# Replacement Variants of a Minibinder Against the LacA Subunit of Galactose-6-Phosphate Isomerase

A single lysine stands at the edge of this site, a positive charge beside a greasy helical surface of isoleucine, leucine, alanine and phenylalanine. A binder here has to satisfy both characters at once. The target is the LacA subunit of galactose-6-phosphate isomerase from Staphylococcaceae, an enzyme of bacterial lactose and galactose breakdown.

Target sequence: MSIVIHSDAQSQELKDFILKSLADADYEIEDLSASSSAKTIDEITFEVTKYVQEHEGTKAIIIDKYGIAPFILANKQKNIIAATVSDEQSAKMTHRHNNTNVIVLGSEVVGKLNALNCVKAFLKAGYDAGRHQIRIDMLNSLC

Starting minibinder, 78 residues: MPEFGREPFAAMSRSTLKLVLKAFREDLQELQDLIANGPDDPPEPMAFLKRQLAITRHNIRVAQAAYDALGDDDDHHH

Co-folded model of the target and the binder:
């Protein structure tokens, strides 16, 4: 599973905390902000959505101040289904966890531990979805 | 779509707000078309569509106010 993360300048502390906290996990996360010249959150969002569109199976994390502009803008992009942390528990969201390929975090909206737990849940759902087919194949071979 | 307060839009750049307003106005047009000209058996209840229409109008009003405030700031640049 390919994973990318990106953030605006004011949210780099939360991004770095997430990356450091997941450093020992089995995830290989690419930080797009390291080589990006994007200045505005719309430019950052479109770098991420373009990457996801060009790399099938990629999961992405976008962080800005409130988690709102990337959520609105990403959802207008073809084949992008973005969720924001503030809406994660809504029973009426049209997004399914299996269909969501972008999660958006607000550094002023969520605490560091809550943000990390949301990222872990998001990545685990993607990881389990990819492994689901492998587990089915293993069970069939034993039968 | 959630109903947003003013503060998140006030934090956005002019270019970001322009794109956000475009996105909301596209959503508004889609909702209006669905309400007026939708199928005989729509996928969503009419009450839900009208609530989303009201939320979208609210979000446009608040985002437009933030955009207009940045225009006033630009008038002080020579």
């Amino acid at each position: 599973m390919s994973i990318v993360i990106h953030s605006d300048a004011q949210s780099q502390e939360l991004k770095d905390f997430i990356l450091k906290s997941l450093a020992d996990a089995d995830y290989e996360i690419e930080d797009l902000s390291a080589s990006s010249s994007a200045k505005t959150i719309d430019e950052i969002t479109f770098e991420v959505t373009k990457y996801v569109q060009e790399h099938e199976g990629t999961k992405a994390i976008i962080i800005d101040k409130y988690g709102i502009a990337p959520f609105i803008l990403a959802n207008k992009q073809k084949n992008i289904i973005a969720a924001t942390v503030s809406d994660e528990q809504s029973a009426k969201m049209t997004h399914r966890h299996n269909n969501t390929n972008v999660i958006v975090l607000g550094s002023e909206v969520v605490g560091k531990l809550n943000a990390l737990n949301c990222v872990k849940a998001f990545l685990k759902a993607g990881y389990d979805a990819g492994r689901h087919q492998i587990r089915i194949d293993m069970l069939n071979s034993l039968c | 779509m959630p109903e947003f307060g003013r503060e998140p839009f006030a934090a956005m750049s002019r270019s970001t707000l322009k794109l956000v307003l475009k996105a909301f106005r596209e959503d508004l047009q889609e909702l209006q078309d669905l309400i007026a000209n939708g199928p005989d058996d729509p996928p969503e209840p009419m009450a839900f569509l009208k609530r989303q229409l009201a939320i979208t109008r609210h979000n446009i009003r608040v985002a437009q106010a933030a955009y207009d405030a940045l225009g006033d700031d630009d008038d002080h640049h020579h």

The lysine is target Lys76. In the starting design, binder helix 2 brings Glu26 and Asp27 to it as salt-bridge partners, with Ala23 packed alongside. Further along that helix, Phe24 and Val20 cover target Ile72 and Leu73, while Leu19 and Thr16 reach target Asp42. The binder's N-terminal segment lies over the rest of the greasy surface: Met1 and Pro2 touch target Phe71, Phe4 touches Ile68 and Ile72, and Met12 touches Ala69. At the start of helix 1, Glu7 hydrogen-bonds to target Tyr66, which Pro8 and Ala11 also contact.

All structures and binding effects described here are computed by a model, not measured. Each variant is compared with the incumbent, the best design so far.

## Phe24Leu

Binder Phe24, on helix 2, packs its aromatic ring on target Ile72. The replacement is a smaller, branched aliphatic side chain.

Phe24Leu against the target: favorable, by prediction. Leu24 becomes part of the incumbent. It still packs on Ile72, and the pose shifts so that binder Phe4 gains target Phe71 while Phe9 and Met12 gain target Ile68. The likely reason is that leucine keeps the greasy contact with less bulk, letting the N-terminal segment sit closer.

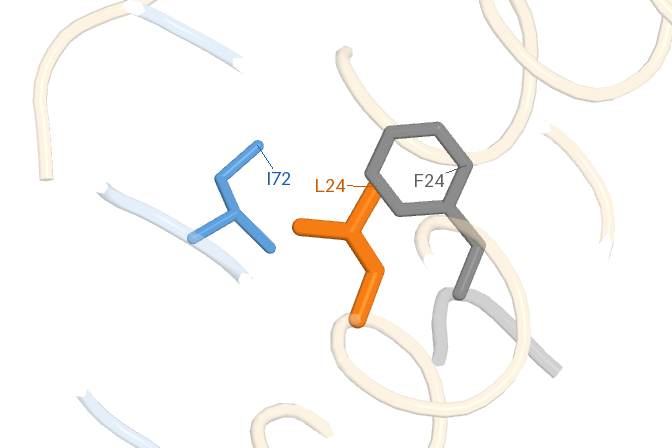
Phe24Leu near target Ile72, with the old side chain in gray, the new one in orange and the target residue in blue. In every panel, a dashed line is a polar contact in that particular model; the text follows the consensus of the predictions, so the two can differ.

## Ala23Leu

Binder Ala23, next door on helix 2, packs its small methyl group on target Lys76. Leucine is much larger and equally nonpolar.

The predicted affinity flag for Ala23Leu points down, and steeply. The incumbent stands. Leu23 touches more of the target, namely Ile72, Leu73 and Lys76, but the pose shifts: binder Glu26 loses Lys76, Leu19 trades Asp42 for Leu73, and Val20 loses Ala69. The added bulk probably displaces neighbors that were already well placed.

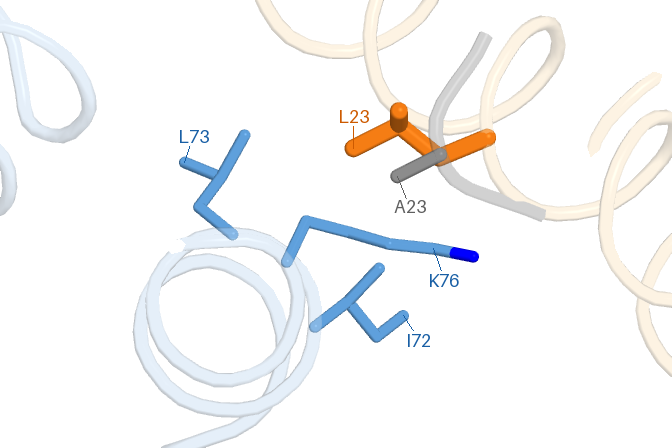
Ala23Leu near target Ile72, Leu73 and Lys76.

## Ser15Asp/Leu24Met/Pro43His

Of these three binder positions, only Leu24 has a steady target contact, with Ile72. Ser15 lies on helix 2 and Pro43 in a loop.

With Ser15Asp/Leu24Met/Pro43His, the binder is predicted to grip the target about the same. The incumbent is unchanged. Met24 still packs on Ile72, and Asp15 and His43 find no steady contact. Methionine, also greasy and of similar size, seems able to stand in for leucine, though the other two replacements could be masking a small effect.

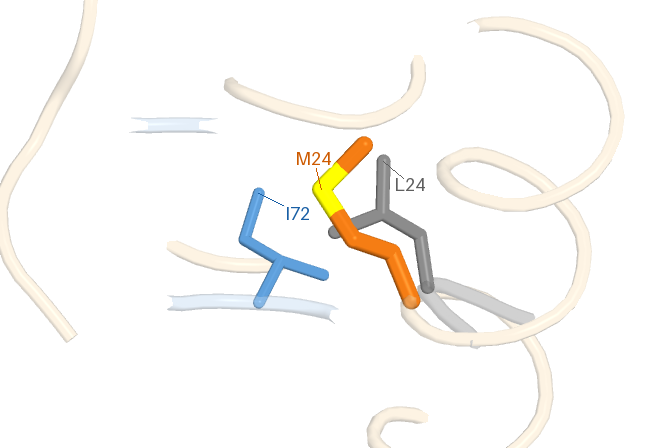
Leu24Met near target Ile72.

## Pro8Lys/Pro43Phe/Phe48Leu

Binder Pro8, in helix 1, packs on target Tyr66 and Ile68. Pro43 has no steady contact, and Phe48, on helix 3, only grazes target Ser141.

Pro8Lys/Pro43Phe/Phe48Leu against the target: no real effect predicted. The incumbent stays. Lys8 keeps both Tyr66 and Ile68, perhaps through the nonpolar part of its long chain. Elsewhere the shifted pose costs binder Glu7 its contacts with Tyr66 and Phe9 its contact with Ile68. Why these losses carry no predicted penalty is not clear from the contacts.

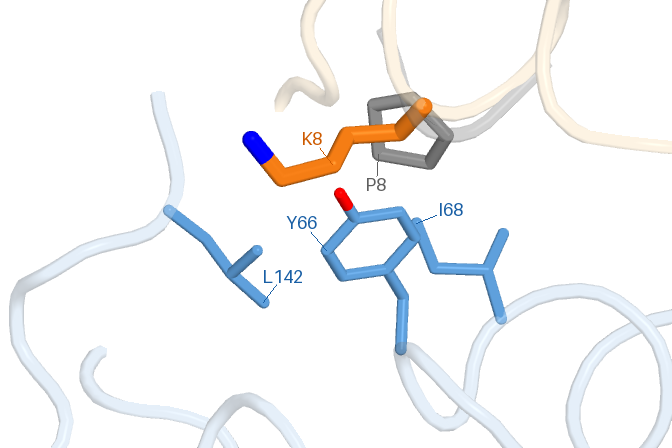
Pro8Lys near target Tyr66, Ile68 and Leu142.

## Phe9Leu

Binder Phe9, on helix 1, packs on target Ile68 and Ile72. Leucine keeps the greasy character but gives up the ring.

For Phe9Leu, the predicted affinity flag is strongly down. The replacement is not kept. Leu9 has only a marginal contact with Ile68 and none with Ile72, and binder Glu7 loses its hold on Tyr66 as the pose shifts. The smaller side chain probably fills too little of the space the ring occupied.

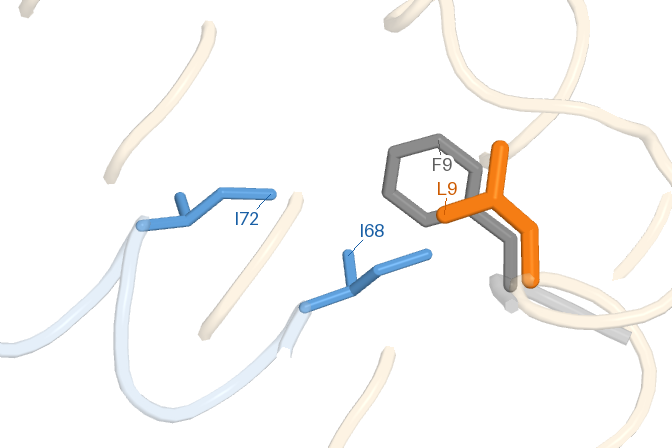
Phe9Leu near target Ile68 and Ile72.

## Pro8Arg/Phe9Val/Ser15Ala

Two neighbors on binder helix 1 change together here: Pro8, which packs on target Tyr66 and Ile68, and Phe9, which packs on Ile68 and Ile72. Ser15 makes no steady contact.

With Pro8Arg/Phe9Val/Ser15Ala, the binder is predicted to grip the target far worse. The incumbent remains as it was. The model offers no reliable placement, so no new contacts can be read. The shorter valine may fail to replace the phenylalanine ring, but the three replacements cannot be separated.

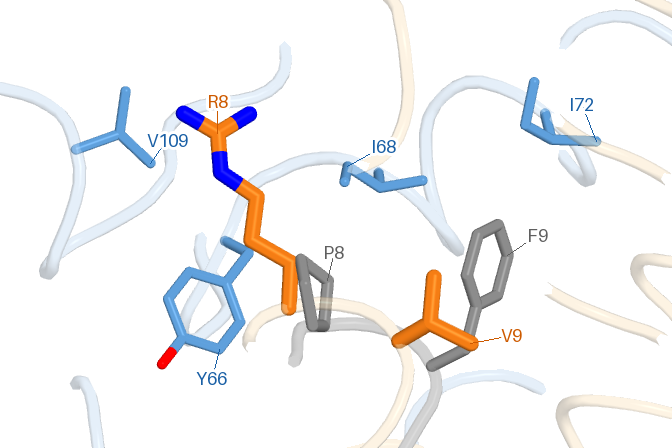
Pro8Arg and Phe9Val near target Tyr66, Ile68, Ile72 and Val109.

## Pro2Met/Phe4Val/Ser13Pro

All three replacements fall in binder loops. Pro2 packs on target Phe71, Phe4 packs on Ile68, Phe71 and Ile72, and Ser13 has no steady contact.

Pro2Met/Phe4Val/Ser13Pro against the target: favorable, as modelled. All three replacements are carried forward. The backbone of Met2 hydrogen-bonds to target Asp87, and the residue also packs on Asp87 and Gln89. Val4 keeps only Ile68, and Pro13 grazes Thr40. The pose shifts, giving binder Met1 a contact with Ile72 and Thr16 one with Asp42, while Phe9 loses Ile68. One possible reason is that the slimmer valine lets the N-terminal segment resettle, but this variant cannot say which replacement matters.

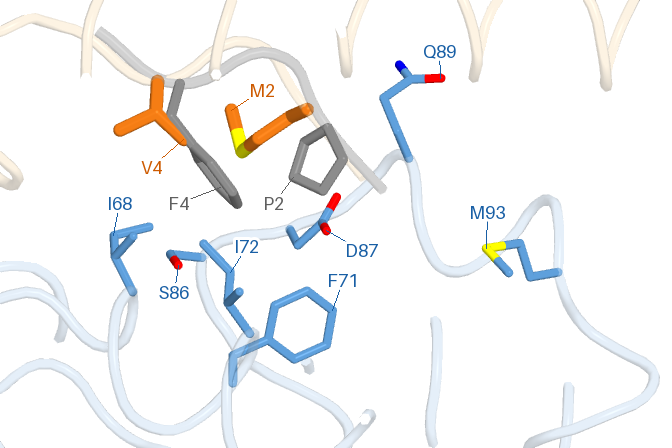
Pro2Met and Phe4Val near target Ile68, Phe71, Ile72, Ser86, Asp87, Gln89 and Met93.

## Val4Ala

Binder Val4 packs on target Ile68. Alanine trims it to a single methyl group.

The flag for Val4Ala reads down in predicted affinity. Val4 is retained. Ala4 scarcely reaches Ile68, although binder Phe9 regains a contact with that same residue. Alanine is probably too small to cover the isoleucine, and the return of Phe9 does not make up for it.

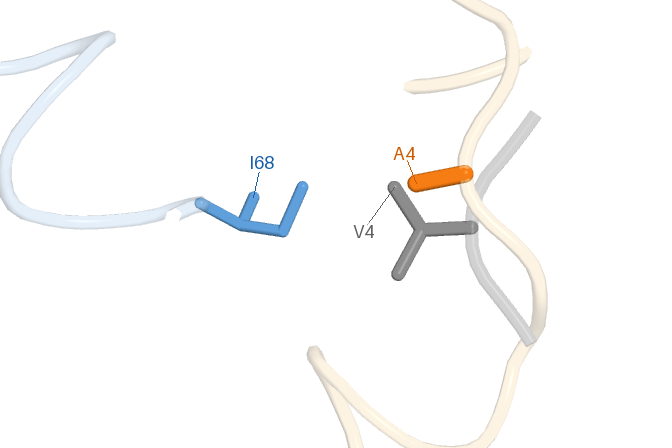
Val4Ala near target Ile68.

## Ala23Glu

Binder Ala23 again packs on target Lys76. Glutamate places a negative charge near that positive one.

With Ala23Glu, the binder is expected to grip the target far worse. The incumbent holds. Glu23 still packs on Lys76, and the neighboring binder Glu26 even gains a salt bridge to it. The contacts therefore do not explain the drop. Excess size at a tight position is one possibility, in keeping with Ala23Leu.

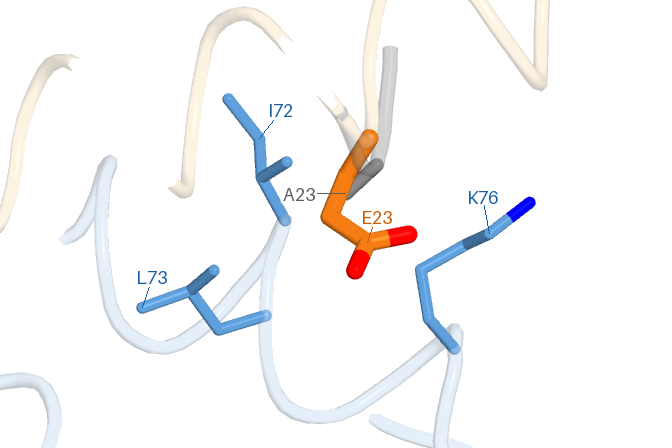
Ala23Glu near target Ile72, Leu73 and Lys76.

## Glu7Ala/Leu19Glu/Glu44Ser

Binder Glu7 hydrogen-bonds to and packs on target Tyr66. Leu19, on helix 2, packs on target Asp42, and Glu44 sits in a loop without steady contact.

Glu7Ala/Leu19Glu/Glu44Ser against the target: highly unfavorable, the model predicts. None of the three is adopted. Ala7 makes no steady contact, while Glu19 forms a salt bridge with target Lys65 and Ser44 a hydrogen bond with Asn75, all in a shifted pose. The new polar contacts evidently do not compensate. Alanine cannot hydrogen-bond to Tyr66 through its side chain, which may contribute, but the shares are unresolved.

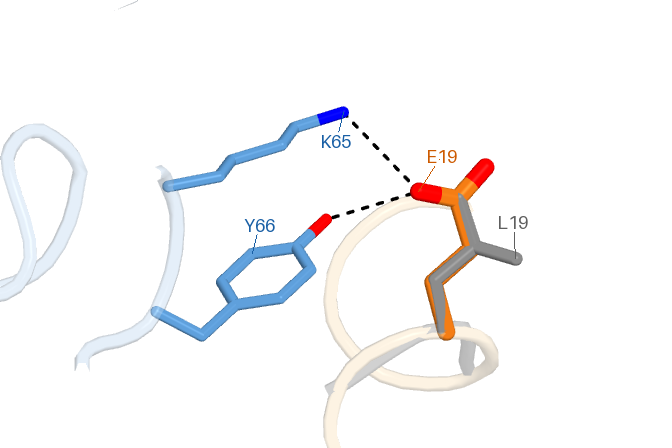
Leu19Glu near target Lys65 and Tyr66, with the old binder laid onto the new pose.

## Glu7Arg/Leu19Met/Leu24Val

Three contact residues of the binder change at once: Glu7 at target Tyr66, Leu19 at Asp42 and Leu24 at Ile72.

For Glu7Arg/Leu19Met/Leu24Val, the affinity flag is predicted to be far down. The incumbent is untouched. The binder has no trustworthy pose, so the new side chains cannot be assigned contacts. Arginine reverses the charge at position 7, a plausible source of trouble, yet nothing here isolates it.

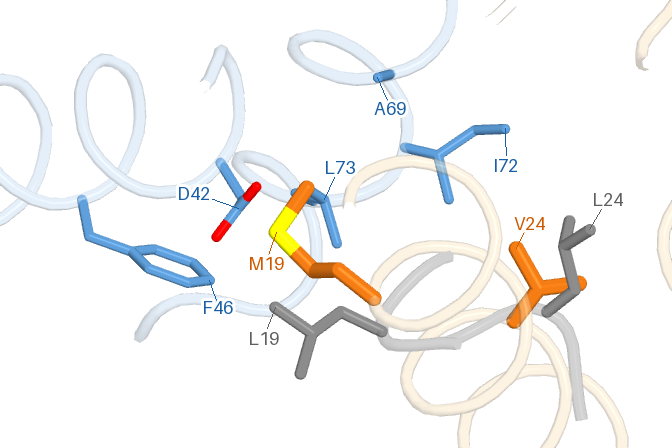
Leu19Met and Leu24Val near target Asp42, Phe46, Ala69, Ile72 and Leu73, with the variant laid onto the earlier design's pose.

## Glu7Val/Asp27Glu/Phe48Trp

Binder Glu7 holds target Tyr66, Asp27 forms a salt bridge with Lys76, and Phe48 now packs on target Lys92 and Met93.

With Glu7Val/Asp27Glu/Phe48Trp, the binder is predicted to grip the target much more weakly. The incumbent carries on. Once more the model cannot place the binder with confidence. Valine cannot hydrogen-bond through its side chain as Glu7 does, which may play a part. Asp27Glu preserves the charge but lengthens the side chain, and its own effect stays unknown.

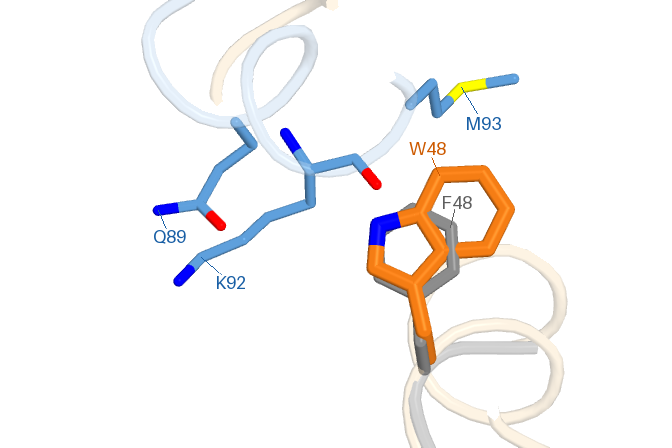
Phe48Trp near target Gln89, Lys92 and Met93, with the variant laid onto the earlier design's pose.

## Pro13Ile/Leu19Met/Ala23Val

Binder Pro13 grazes target Thr40, Leu19 packs on Asp42, and Ala23 packs on Lys76.

Pro13Ile/Leu19Met/Ala23Val against the target: strongly unfavorable in the prediction. The incumbent keeps all three original residues. No dependable pose emerges. Valine adds bulk at position 23, where larger side chains also fare badly on their own, so it is a reasonable suspect but not a proven one.

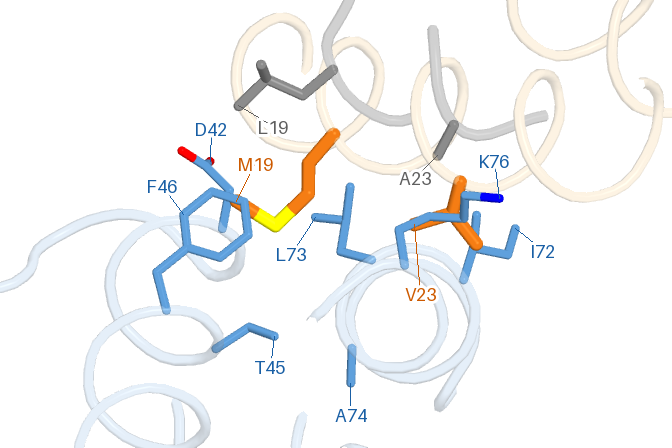
Ala23Val and Leu19Met near target Asp42, Thr45, Phe46, Ile72, Leu73, Ala74 and Lys76, with the variant laid onto the earlier design's pose.

## Phe48Tyr

Binder Phe48, on helix 3, packs on target Lys92 and Met93. Tyrosine keeps the ring and adds a hydroxyl.

The predicted affinity flag for Phe48Tyr is flat. Phe48 stays in the incumbent. Tyr48 makes no steady target contact, yet the prediction barely moves, which suggests that the contacts at this position contribute little.

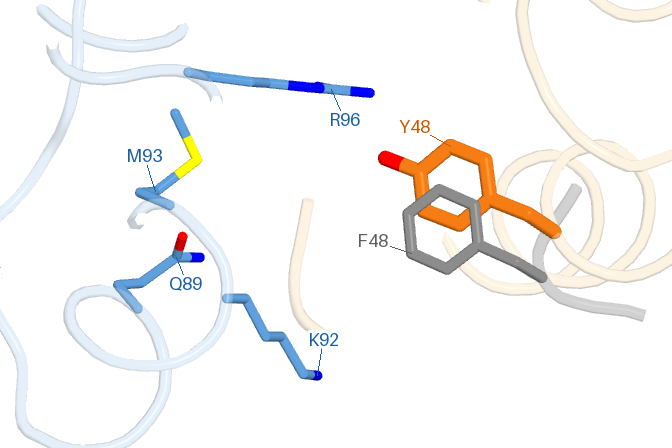
Phe48Tyr near target Gln89, Lys92, Met93 and Arg96.

## Leu24Asp

Binder Leu24 packs on target Ile72. Aspartate is shorter and negatively charged.

With Leu24Asp, the binder is modelled as gripping the target far worse. Leu24 remains. The predicted placement is too uncertain to interpret. A charged group facing a greasy isoleucine is the probable cause.

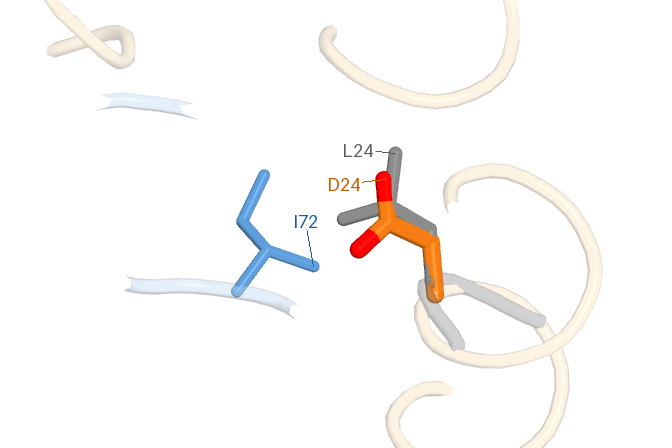
Leu24Asp near target Ile72, with the variant laid onto the earlier design's pose.

## Pro8Leu

Binder Pro8 packs on target Tyr66 and Ile68. Leucine is greasy too, but longer and more flexible.

Pro8Leu against the target: unfavorable, according to the model. Pro8 is kept. Leu8 holds Tyr66 but drops Ile68, and the adjacent binder Glu7 loses both its hydrogen bond to and its packing on Tyr66. The loss of Ile68 is a likely factor, since the tolerated Pro8Lys variant keeps that contact.

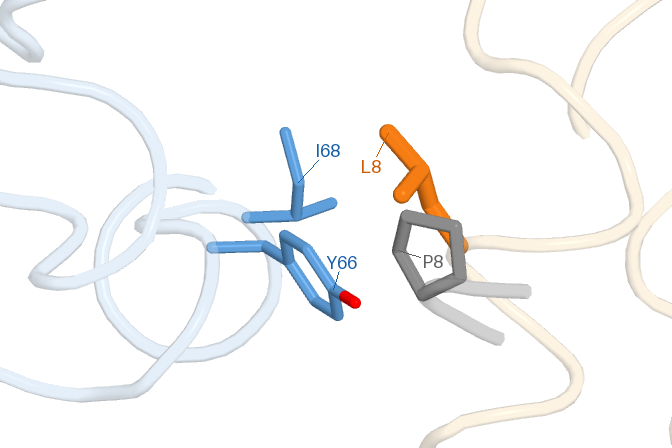
Pro8Leu near target Tyr66 and Ile68.

## Leu24Asn

The same binder leucine, packed on target Ile72, is replaced by asparagine, which is polar but uncharged.

For Leu24Asn, the flag drops sharply in predicted affinity. The incumbent is unaltered. Here too the model gives no firm pose. The polar amide is probably a poor partner for Ile72, even without a charge.

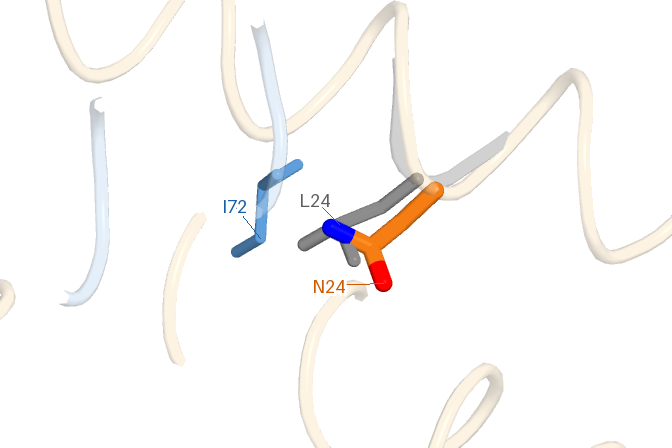
Leu24Asn near target Ile72, with the variant laid onto the earlier design's pose.

## Met2Pro

Binder Met2 hydrogen-bonds through its backbone to target Asp87 and packs on Asp87 and Gln89. This replacement restores the proline of the starting design.

With Met2Pro, the binder is predicted to grip the target about the same. Met2 is retained. Pro2 returns to target Phe71 and gives up Asp87 and Gln89. The two sets of contacts appear to be worth roughly the same.

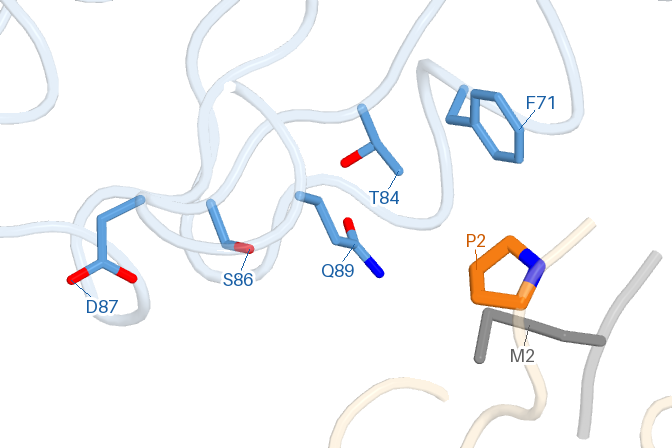
Met2Pro near target Phe71, Thr84, Ser86, Asp87 and Gln89.

## Glu7Ile

Binder Glu7 hydrogen-bonds to target Tyr66 and packs on it. Isoleucine offers only a greasy, branched side chain, and here it is tested alone.

Glu7Ile against the target: very unfavorable, as computed. The incumbent keeps Glu7. The model finds no secure pose for the variant. Isoleucine cannot hydrogen-bond through its side chain, which probably costs the binder its polar partnership with Tyr66.

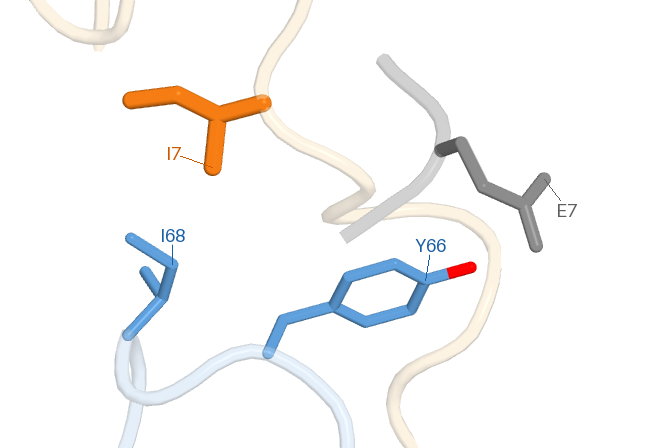
Glu7Ile near target Tyr66 and Ile68, with the variant laid onto the earlier design's pose.

## The Final Design

The best design carries Pro2Met, Phe4Val, Ser13Pro and Phe24Leu. It is predicted to bind far better than the starting design, with a confidently modelled interface.

Final binder sequence: MMEVGREPFAAMPRSTLKLVLKALREDLQELQDLIANGPDDPPEPMAFLKRQLAITRHNIRVAQAAYDALGDDDDHHH

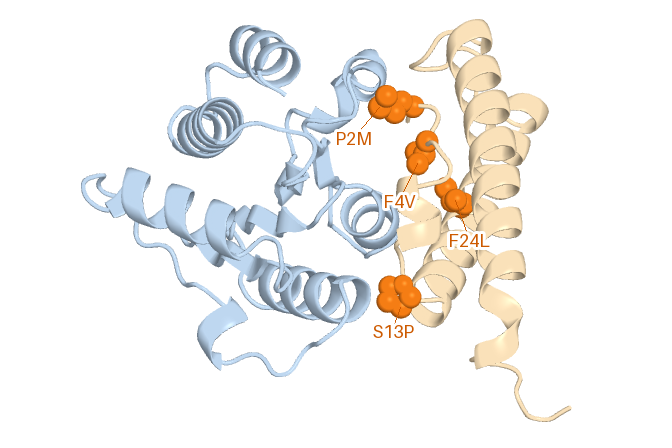
The whole final complex, with the target in pale blue, the binder in pale orange and the side chains that differ from the start as orange spheres.

## What This Target Wants From a Binder

The predictions favor a greasy center with acidic and polar partners around it. At binder position 24, facing target Ile72, they favor a mid-sized aliphatic side chain: leucine improves on phenylalanine, methionine appears equivalent, and aspartate and asparagine fail. Valine fails only in company, so its own merit is open.

Beside target Lys76, position 23 should stay small. Leucine and glutamate are each predicted to be costly there, even though both contact the lysine. Negative charge belongs instead on binder Glu26, Asp27 and Glu30, which surround Lys76 in the final model, although those positions are barely tested.

Glutamate is the favored residue at position 7, opposite target Tyr66. Isoleucine fails alone, and alanine, arginine and valine fail in combinations. Some caution is due, because the Pro8Lys variant loses the Glu7 contacts without a predicted penalty. At position 8, proline is safe and leucine is worse.

Over target Ile68, position 4 needs at least the size of valine, since alanine falls short. Position 9 favors phenylalanine over leucine, as tested before the N-terminal segment changed. Positions 2 and 48 look forgiving: proline and methionine are interchangeable at the first, and tyrosine matches phenylalanine at the second. Leu19 is best left alone for now, as every variant that changes it fails, but always alongside other replacements.

The main things to avoid are polar groups against Ile72, bulk beside Lys76 and the loss of the acid facing Tyr66. A new contact is not a gain in itself: several variants add contacts and are still predicted to bind far worse.